# Reading a minibinder's interface with a Rap1a domain protein

A tyrosine on one of the target's helices lay at the centre of this site, with binder side chains gathered around it and a patch of acidic residues nearby. The target was a Rap1a immunity protein domain-containing protein from Massilia, and the binder was a helical minibinder of 84 residues. All structures and binding outcomes here were computational estimates, and none was measured.

Target sequence: MTPCAWIGIAACLPLWAQASIPYVYPFNAMSGQEVVEHRLKEPKTQLDYINREKVEAYLNGIKDGAHGREWCLARPVLPDELNLAVVRRLKATRKPAELKENAAPLVLAELRRRFPCPKPGKKKR

Starting binder sequence: MDVIEMSIEQVIEKIREAAKNPYLLQVIQRFARRSLGNSPEARETRRRAEEAKSAEEAADILIDYYKKNGKKHALRRLYVVLLL

A model of the two together, with the target as the first chain:
């Protein structure tokens, strides 16, 4: 019987404390600042290009998931051009502290502001 | 090799090599839908890419457009998309 087994109690931490922390909301949400930086940066490295495409896909997913419910486009626009317009607006109008928060609500708020959906019974088609 | 260290000709060659994978046709077509501008030439290029029968054909359509219009960043973006 070895008393040193109890000195190793740190190695016996609960399994959740010993495992790698999984990706979970909200801890790994992309911030407004990250979206603005990755979308507006002129790419200088391959990582910059990768981050640009990841942010384009992220923004396109937000737009696709909410279109027709939270924002409603009246005419066709190019998806990446709309992303650029939204991101430029966020950079121009949001305080740095707001940009540290989750990007998705910021993006949706701008889409709702610019492209509000018609109220029930007022659809144009 | 980092895409920024490649010449544009090397980027083009890598795009063509990747486009030998036929499963990338839709990837190239989706890139065209979101990345080309709205000029008459861009709209025609997008239409041609949508009608392409192979990834190689779609890639060549985009390469020709981007080369003609000096769109080096778009070529690098296309290469990176095909890596993902």
């Amino acid at each position: 019987m070895t008393p040193c087994a109890w000195i190793g109690i740190a190695a016996c931490l609960p399994l959740w404390a010993q495992a790698s922390i999984p990706y979970v909301y909200p801890f790994n949400a992309m911030s407004g600042q990250e979206v603005v930086e990755h979308r507006l940066k002129e790419p200088k490295t391959q990582l910059d290009y990768i981050n640009r495409e990841k942010v384009e896909a992220y923004l396109n997913g937000i737009k696709d998931g909410a279109h027709g419910r939270e924002w409603c486009l009246a005419r066709p626009v190019l998806p990446d051009e709309l992303n650029l317009a939204v991101v430029r607006r966020l950079k121009a109008t949001r305080k740095p502290a707001e940009l540290k928060e989750n990007a998705a609500p910021l993006v949706l708020a701008e889409l709702r502001r610019r492209f509000p959906c018609p109220k029930p019974g007022k659809k144009k088609r | 090799m980092d895409v920024i260290e490649m010449s544009i000709e090397q980027v083009i060659e890598k795009i063509r090599e990747a486009a030998k994978n036929p499963y990338l046709l839709q990837v190239i077509q989706r890139f065209a839908r979101r990345s080309l501008g709205n000029s008459p030439e861009a709209r025609e290029t997008r239409r041609r890419a949508e009608e392409a029968k192979s990834a190689e054909e779609a890639a060549d359509i985009l390469i020709d457009y981007y080369k003609k219009n000096g769109k080096k960043h778009a070529l690098r973006r296309l290469y990176v998309v095909l890596l993902l």

In the starting model, the binder's N-terminal loop ran along target Lys44 and Gln46. Its fifth helix covered the central tyrosine, Tyr49, and reached the acidic patch of Glu53, Glu56 and Asp80, while its second helix met target Pro79 and Asp80. Each design was made from the best one so far, the incumbent, and compared with it.

## The N-terminal loop and the surroundings of Tyr49

The first design gave the binder glutamate in place of Asp2, arginine in place of Val3 and tyrosine in place of Arg34. Asp2 and Val3 had hydrogen-bonded with target Gln46, Val3 had also touched Tyr49, and Arg34 had formed salt bridges with target Glu53 and Asp80. Computed binding went down sharply, and no reliable bound arrangement emerged. A disturbed loop or lost charge pairing could have been responsible, but the mutations could not be judged separately.

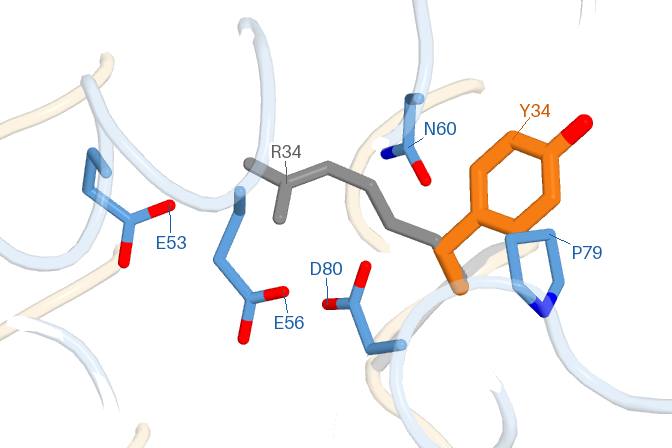
Tyrosine (orange) in place of binder Arg34 (gray), overlaid on the earlier pose, with target Glu53, Glu56, Asn60, Pro79 and Asp80 in blue. Dashes in these pictures mark polar contacts in a single prediction; the text follows the consensus of the predictions, so the two can differ.

Next came histidine in place of binder Arg76, which had rested against target Tyr49. This was a far poorer predicted binder, and its position on the target was uncertain. The shorter, mostly neutral histidine may have lacked the reach or charge that lets arginine lie along an aromatic ring.

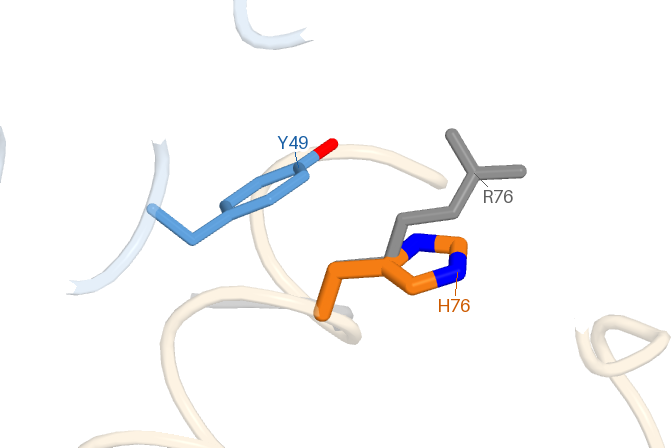
Histidine in place of binder Arg76, overlaid on the earlier pose, with target Tyr49.

The third design had valine in place of binder Ile4, a loop residue touching target Lys44. Computed binding went up, and this design became the incumbent. Valine kept the Lys44 contact and added target Thr45 and Tyr49. Being one carbon smaller, with the same branching next to the backbone, it probably let the loop settle closer.

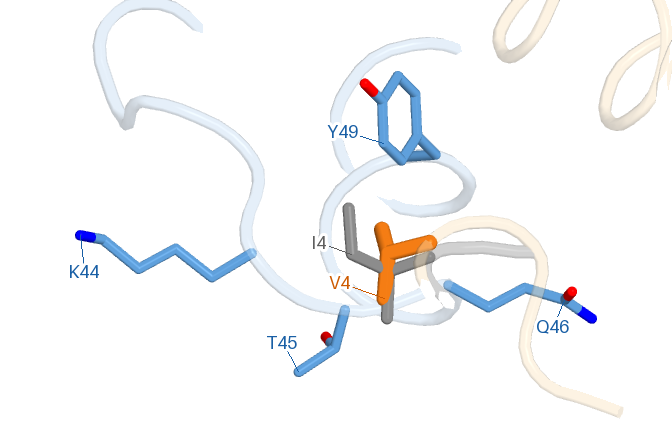
Valine in place of binder Ile4, with target Lys44, Thr45, Gln46 and Tyr49.

Histidine was then tried in place of binder Arg77. The arginine had lain against target Tyr49 and the like-charged Arg52 while forming salt bridges with Glu53, Glu56 and Asp80. The mutation was expected to reduce affinity. Histidine still touched Tyr49 and Arg52 and hydrogen-bonded to Glu53, but the salt bridges were gone, suggesting that attraction to the acidic patch had outweighed repulsion from Arg52.

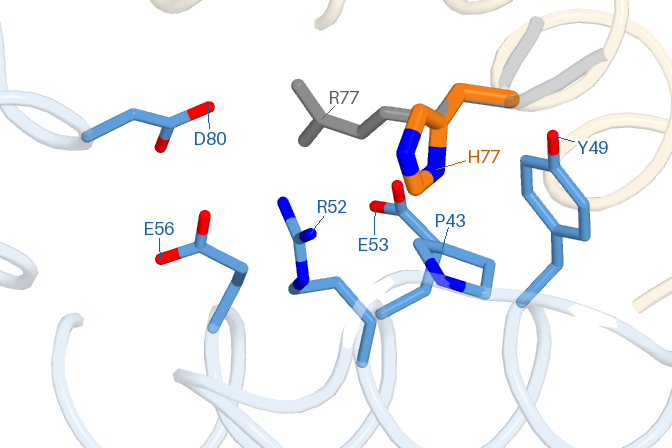
Histidine in place of binder Arg77, with target Tyr49, Arg52, Glu53, Glu56 and Asp80.

Another design put tyrosine in place of binder Arg76, the neighbour of target Tyr49. Computed binding went down. The new ring still met Tyr49, but the binder's N-terminal loop lost contacts with target Thr45 and Gln46, including the backbone hydrogen bond from Val3. A rigid ring here may have shifted how the binder sat.

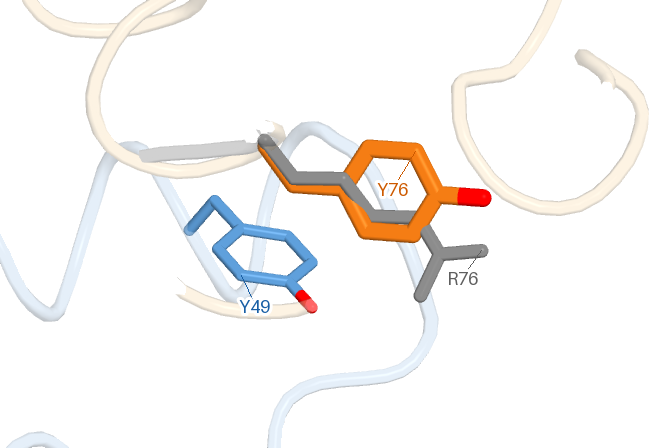
Tyrosine in place of binder Arg76, with target Tyr49.

Leucine in place of binder Val4 changed the residue nestled against target Lys44, Thr45 and Tyr49. The result was a much poorer predicted binder. Leucine reached Lys44 and Tyr49 but not Thr45, a small difference for so large a drop. Its branch lies farther from the backbone, a shape that perhaps suited this loop less than valine's or isoleucine's.

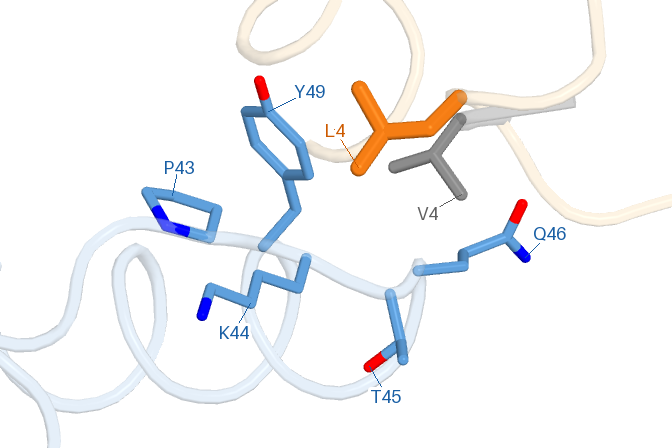
Leucine in place of binder Val4, with target Pro43, Lys44, Thr45, Gln46 and Tyr49.

Asparagine in place of binder Arg76 again altered the side chain lying on target Tyr49. Predicted affinity fell steeply, and the model offered no dependable placement. Like histidine and tyrosine, asparagine lacks a long, flexible chain with a positive tip, and either feature might have mattered.

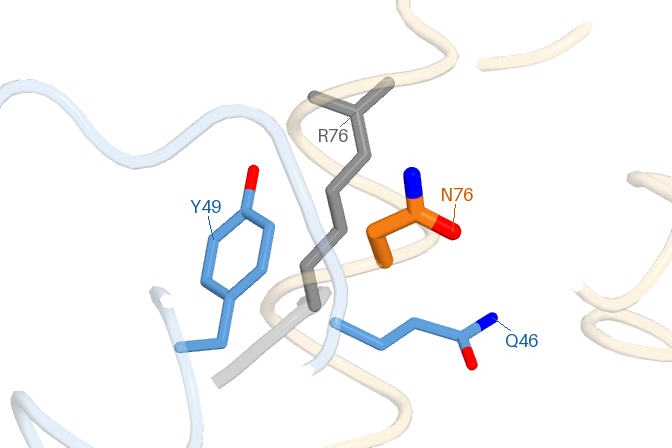
Asparagine in place of binder Arg76, with target Gln46 and Tyr49.

The next design carried glutamine in place of binder Arg77, the partner of the target's acidic patch. It was a poorer predicted binder. Glutamine touched target Tyr49 and hydrogen-bonded to its backbone, and binder Leu84 gained a contact with target Glu53. These neutral interactions apparently could not make up for the salt bridges.

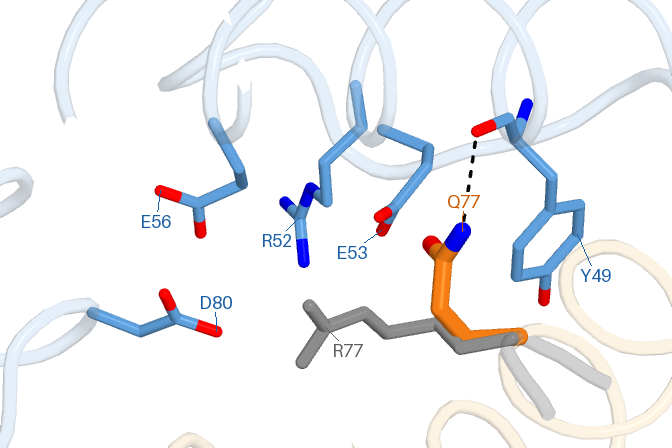
Glutamine in place of binder Arg77, with target Tyr49, Arg52, Glu53, Glu56 and Asp80.

Isoleucine was put in place of binder Asp2, which had leaned on target Gln46 and hydrogen-bonded to its backbone. Computed binding dropped greatly, leaving the complex poorly defined. A hydrocarbon side chain cannot make that hydrogen bond, which may have helped hold the loop in position.

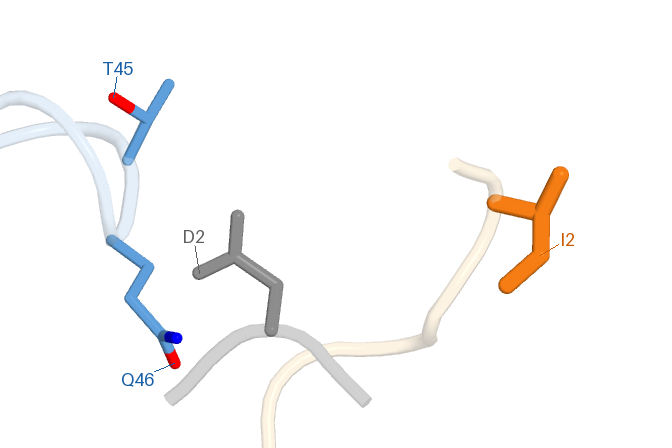
Isoleucine in place of binder Asp2, overlaid on the earlier pose, with target Thr45 and Gln46.

## The Pro79 edge and the central helix contact

One design combined asparagine in place of binder Arg34, alanine in place of Ile61 and isoleucine in place of Val80. Arg34 had touched target Pro79 and paired with Glu53 and Asp80, Ile61 had made no lasting target contact, and Val80 had sat against target Tyr49 and Ile50. Together the mutations were expected to enhance affinity, and all were carried into the new incumbent.

Asn34 gave up the salt bridges but stayed on Pro79, and its backbone hydrogen-bonded to that of Asp80. The larger Ile80 reached target Gln46 as well as Tyr49 and Ile50. Fuller packing and the backbone bond were both plausible contributors, though no mutation was tested alone.

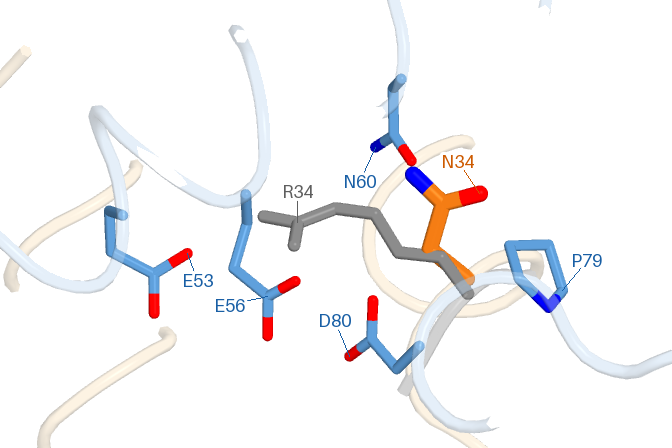
Asparagine in place of binder Arg34, with target Glu53, Glu56, Asn60, Pro79 and Asp80.

Isoleucine in place of binder Gly37 added a side chain where a loop had only grazed target Leu78. Computed binding was essentially unchanged, and the incumbent stayed. The isoleucine merely brushed target Leu78 and Glu81, probably burying too little surface to matter.

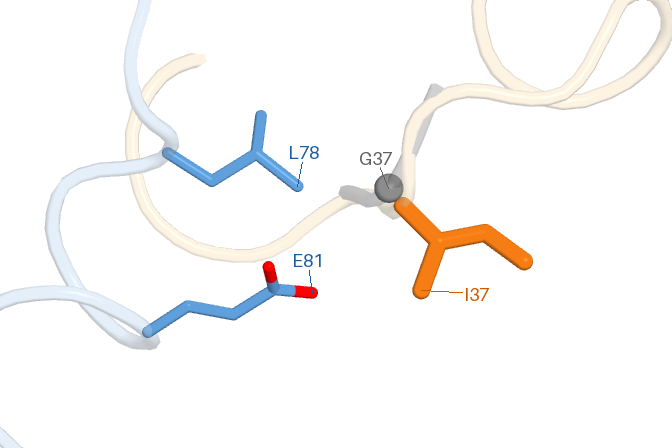
Isoleucine in place of binder Gly37, with target Leu78 and Glu81.

The following design had serine in place of binder Met1, glutamine in place of Leu36 and valine in place of Arg76. Met1 had skimmed target Gln46, Leu36 had skimmed target Leu78, and Arg76 had lain on Tyr49. Computed binding went far down. Val76 still met Tyr49 and Gln36 stayed near Leu78, but Ser1 made no stable contact, and binder Asp2 and Val3 lost their hydrogen bonds with Gln46. The loosened loop recalled the design with tyrosine at position 76, although the change at Met1 could also have caused it.

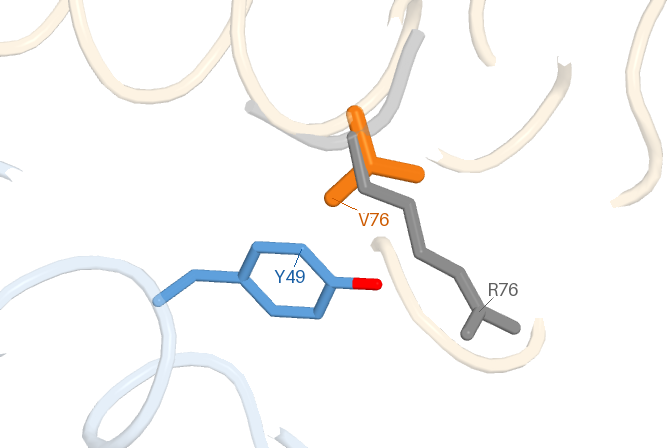
Valine in place of binder Arg76, with target Tyr49.

Then came tyrosine in place of binder Asn34, tyrosine in place of His73 and valine in place of Ile80. On the target, Asn34 had contacted Pro79 and Asp80, His73 had hydrogen-bonded to Tyr49, and Ile80 had spanned Gln46, Tyr49 and Ile50. The combination was expected to reduce affinity greatly.

Tyr34 lost the backbone bond to Asp80, and Val80 fell short of Gln46. Tyr73 touched target Pro43, Tyr49 and Arg52 and hydrogen-bonded to Arg52 instead of Tyr49, while binder Arg77 lost touch with Arg52. Undoing the earlier gains and crowding the site with rings were both possible explanations.

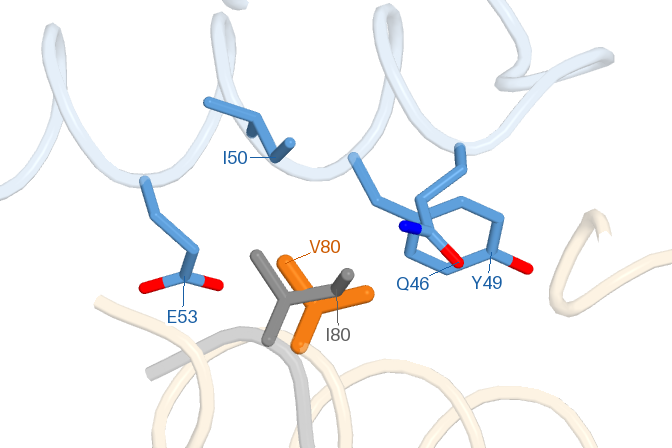
Valine in place of binder Ile80, with target Gln46, Tyr49, Ile50 and Glu53.

## The acidic patch, the loop and the fifth helix

Glutamate in place of binder Arg77 reversed the charge facing target Glu53, Glu56 and Asp80. This made a far poorer predicted binder. Glutamate stayed on target Tyr49 and formed a salt bridge with Arg52, but it also sat close to the negative Glu53. The new pairing seemed a poor exchange for turning the acidic patch from attractive to repulsive.

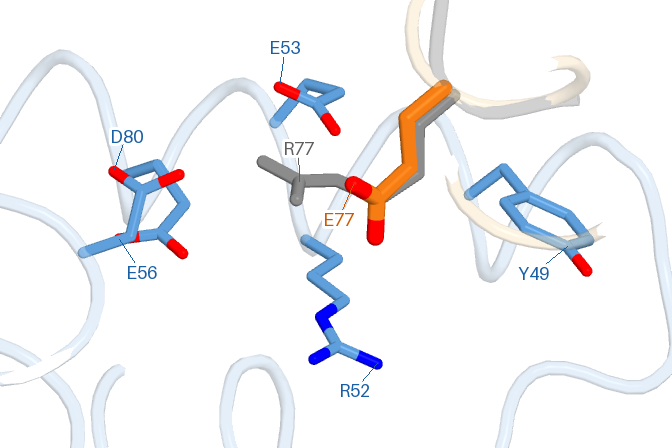
Glutamate in place of binder Arg77, with target Tyr49, Arg52, Glu53, Glu56 and Asp80.

Leucine in place of binder Val4 was tried on this incumbent too, where valine still touched target Lys44, Thr45 and Tyr49. Computed binding again went down sharply. This time leucine kept all those partners, so the contacts did not explain the loss. The repeated result suggested a preference for valine's compact shape.

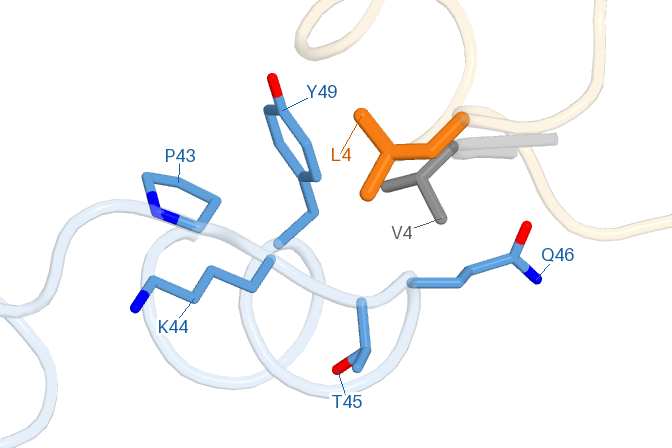
Leucine in place of binder Val4, with target Pro43, Lys44, Thr45, Gln46 and Tyr49.

Tryptophan in place of binder Arg77 changed the side chain running past target Tyr49 and Arg52 to the acidic patch. A large fall in affinity was predicted, and the binder found no convincing position. The broad, neutral ring could form no salt bridges and may also have been hard to accommodate.

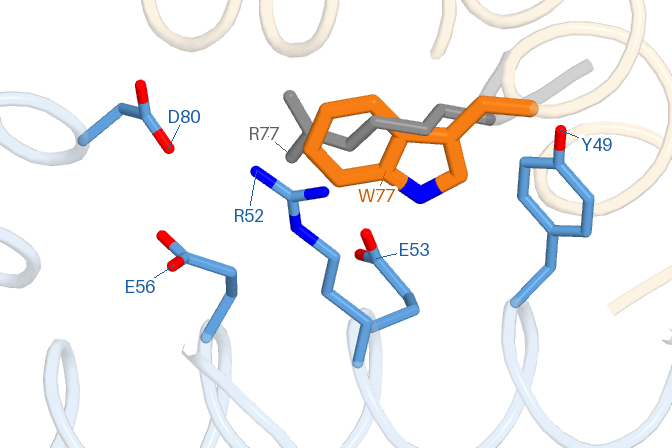
Tryptophan in place of binder Arg77, with target Tyr49, Arg52, Glu53, Glu56 and Asp80.

Alanine was put in place of binder Leu82, a fifth-helix residue with no persistent target contact. Computed binding went up, and this design took over as the incumbent. Alanine made no lasting contact either, so the interface offered no direct explanation. An effect on the helix itself was conceivable, since alanine favors helical structure.

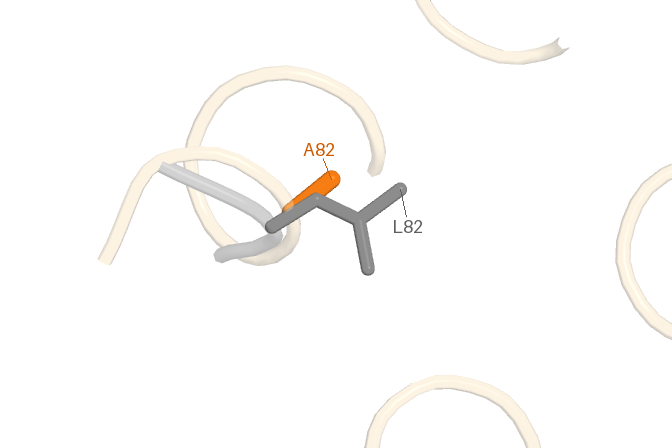
Alanine in place of binder Leu82, with no target residue near enough to be drawn.

A further design had glutamate in place of binder Asp2, asparagine in place of Ser35 and glutamate in place of Arg77. On the target, Asp2 had engaged Thr45 and Gln46, Ser35 had lightly touched Asp80, and Arg77 had paired with the acidic patch. Computed binding fell heavily, and no trustworthy complex was obtained. The charge reversal at position 77 had been very costly alone and might have sufficed here.

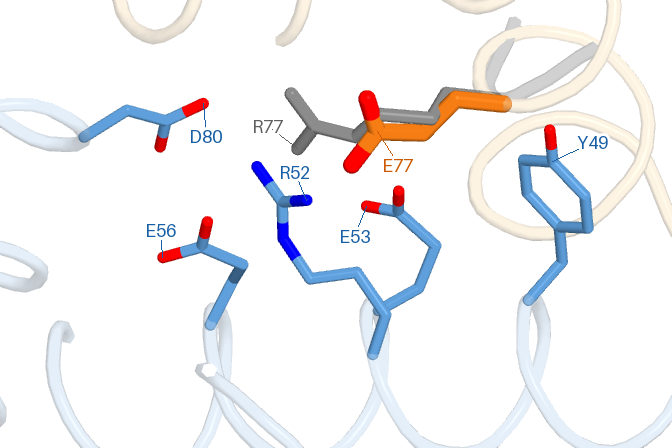
Glutamate in place of binder Arg77, overlaid on the earlier pose, with target Tyr49, Arg52, Glu53, Glu56 and Asp80.

## The whole interface

The best design overall carried valine in place of Ile4, asparagine in place of Arg34, alanine in place of Ile61, isoleucine in place of Val80 and alanine in place of Leu82. It was a far better predicted binder than the start, with a confidently modelled interface.

Final binder sequence: MDVVEMSIEQVIEKIREAAKNPYLLQVIQRFARNSLGNSPEARETRRRAEEAKSAEEAADALIDYYKKNGKKHALRRLYIVALL

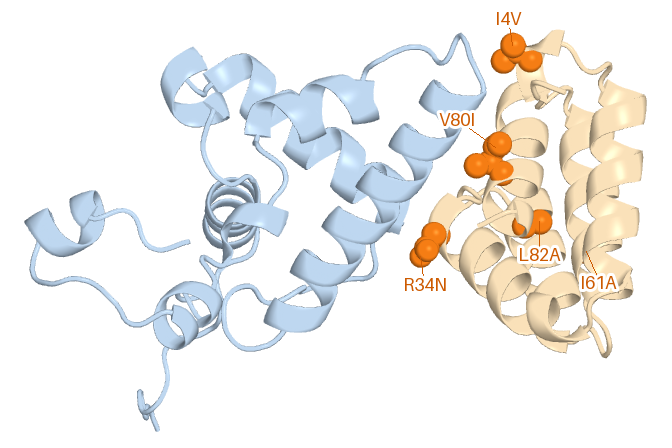
The final complex, with the target in pale blue, the binder in pale orange and side chains that differ from the start as orange spheres.

The predictions favored a binder that surrounded target Tyr49, here with Val3, Val4, His73, Arg76, Arg77 and Ile80. Arginine was preferred at binder position 76, where it lay against Tyr49 and finally hydrogen-bonded to it, and at position 77, where it reached target Glu53, Glu56 and Asp80. In the binder's loop, the predictions favored a hydrogen-bonding aspartate at position 2, an intact bond from the Val3 backbone to target Gln46, and compact valine at position 4. Binder Asn34, Ala61 and Ile80 were supported only as a group, while Ala82 appeared to help indirectly. The changes to avoid, as far as they were modelled, were neutral or acidic residues at binder position 77, short or aromatic ones at 76, isoleucine at 2 and leucine at 4.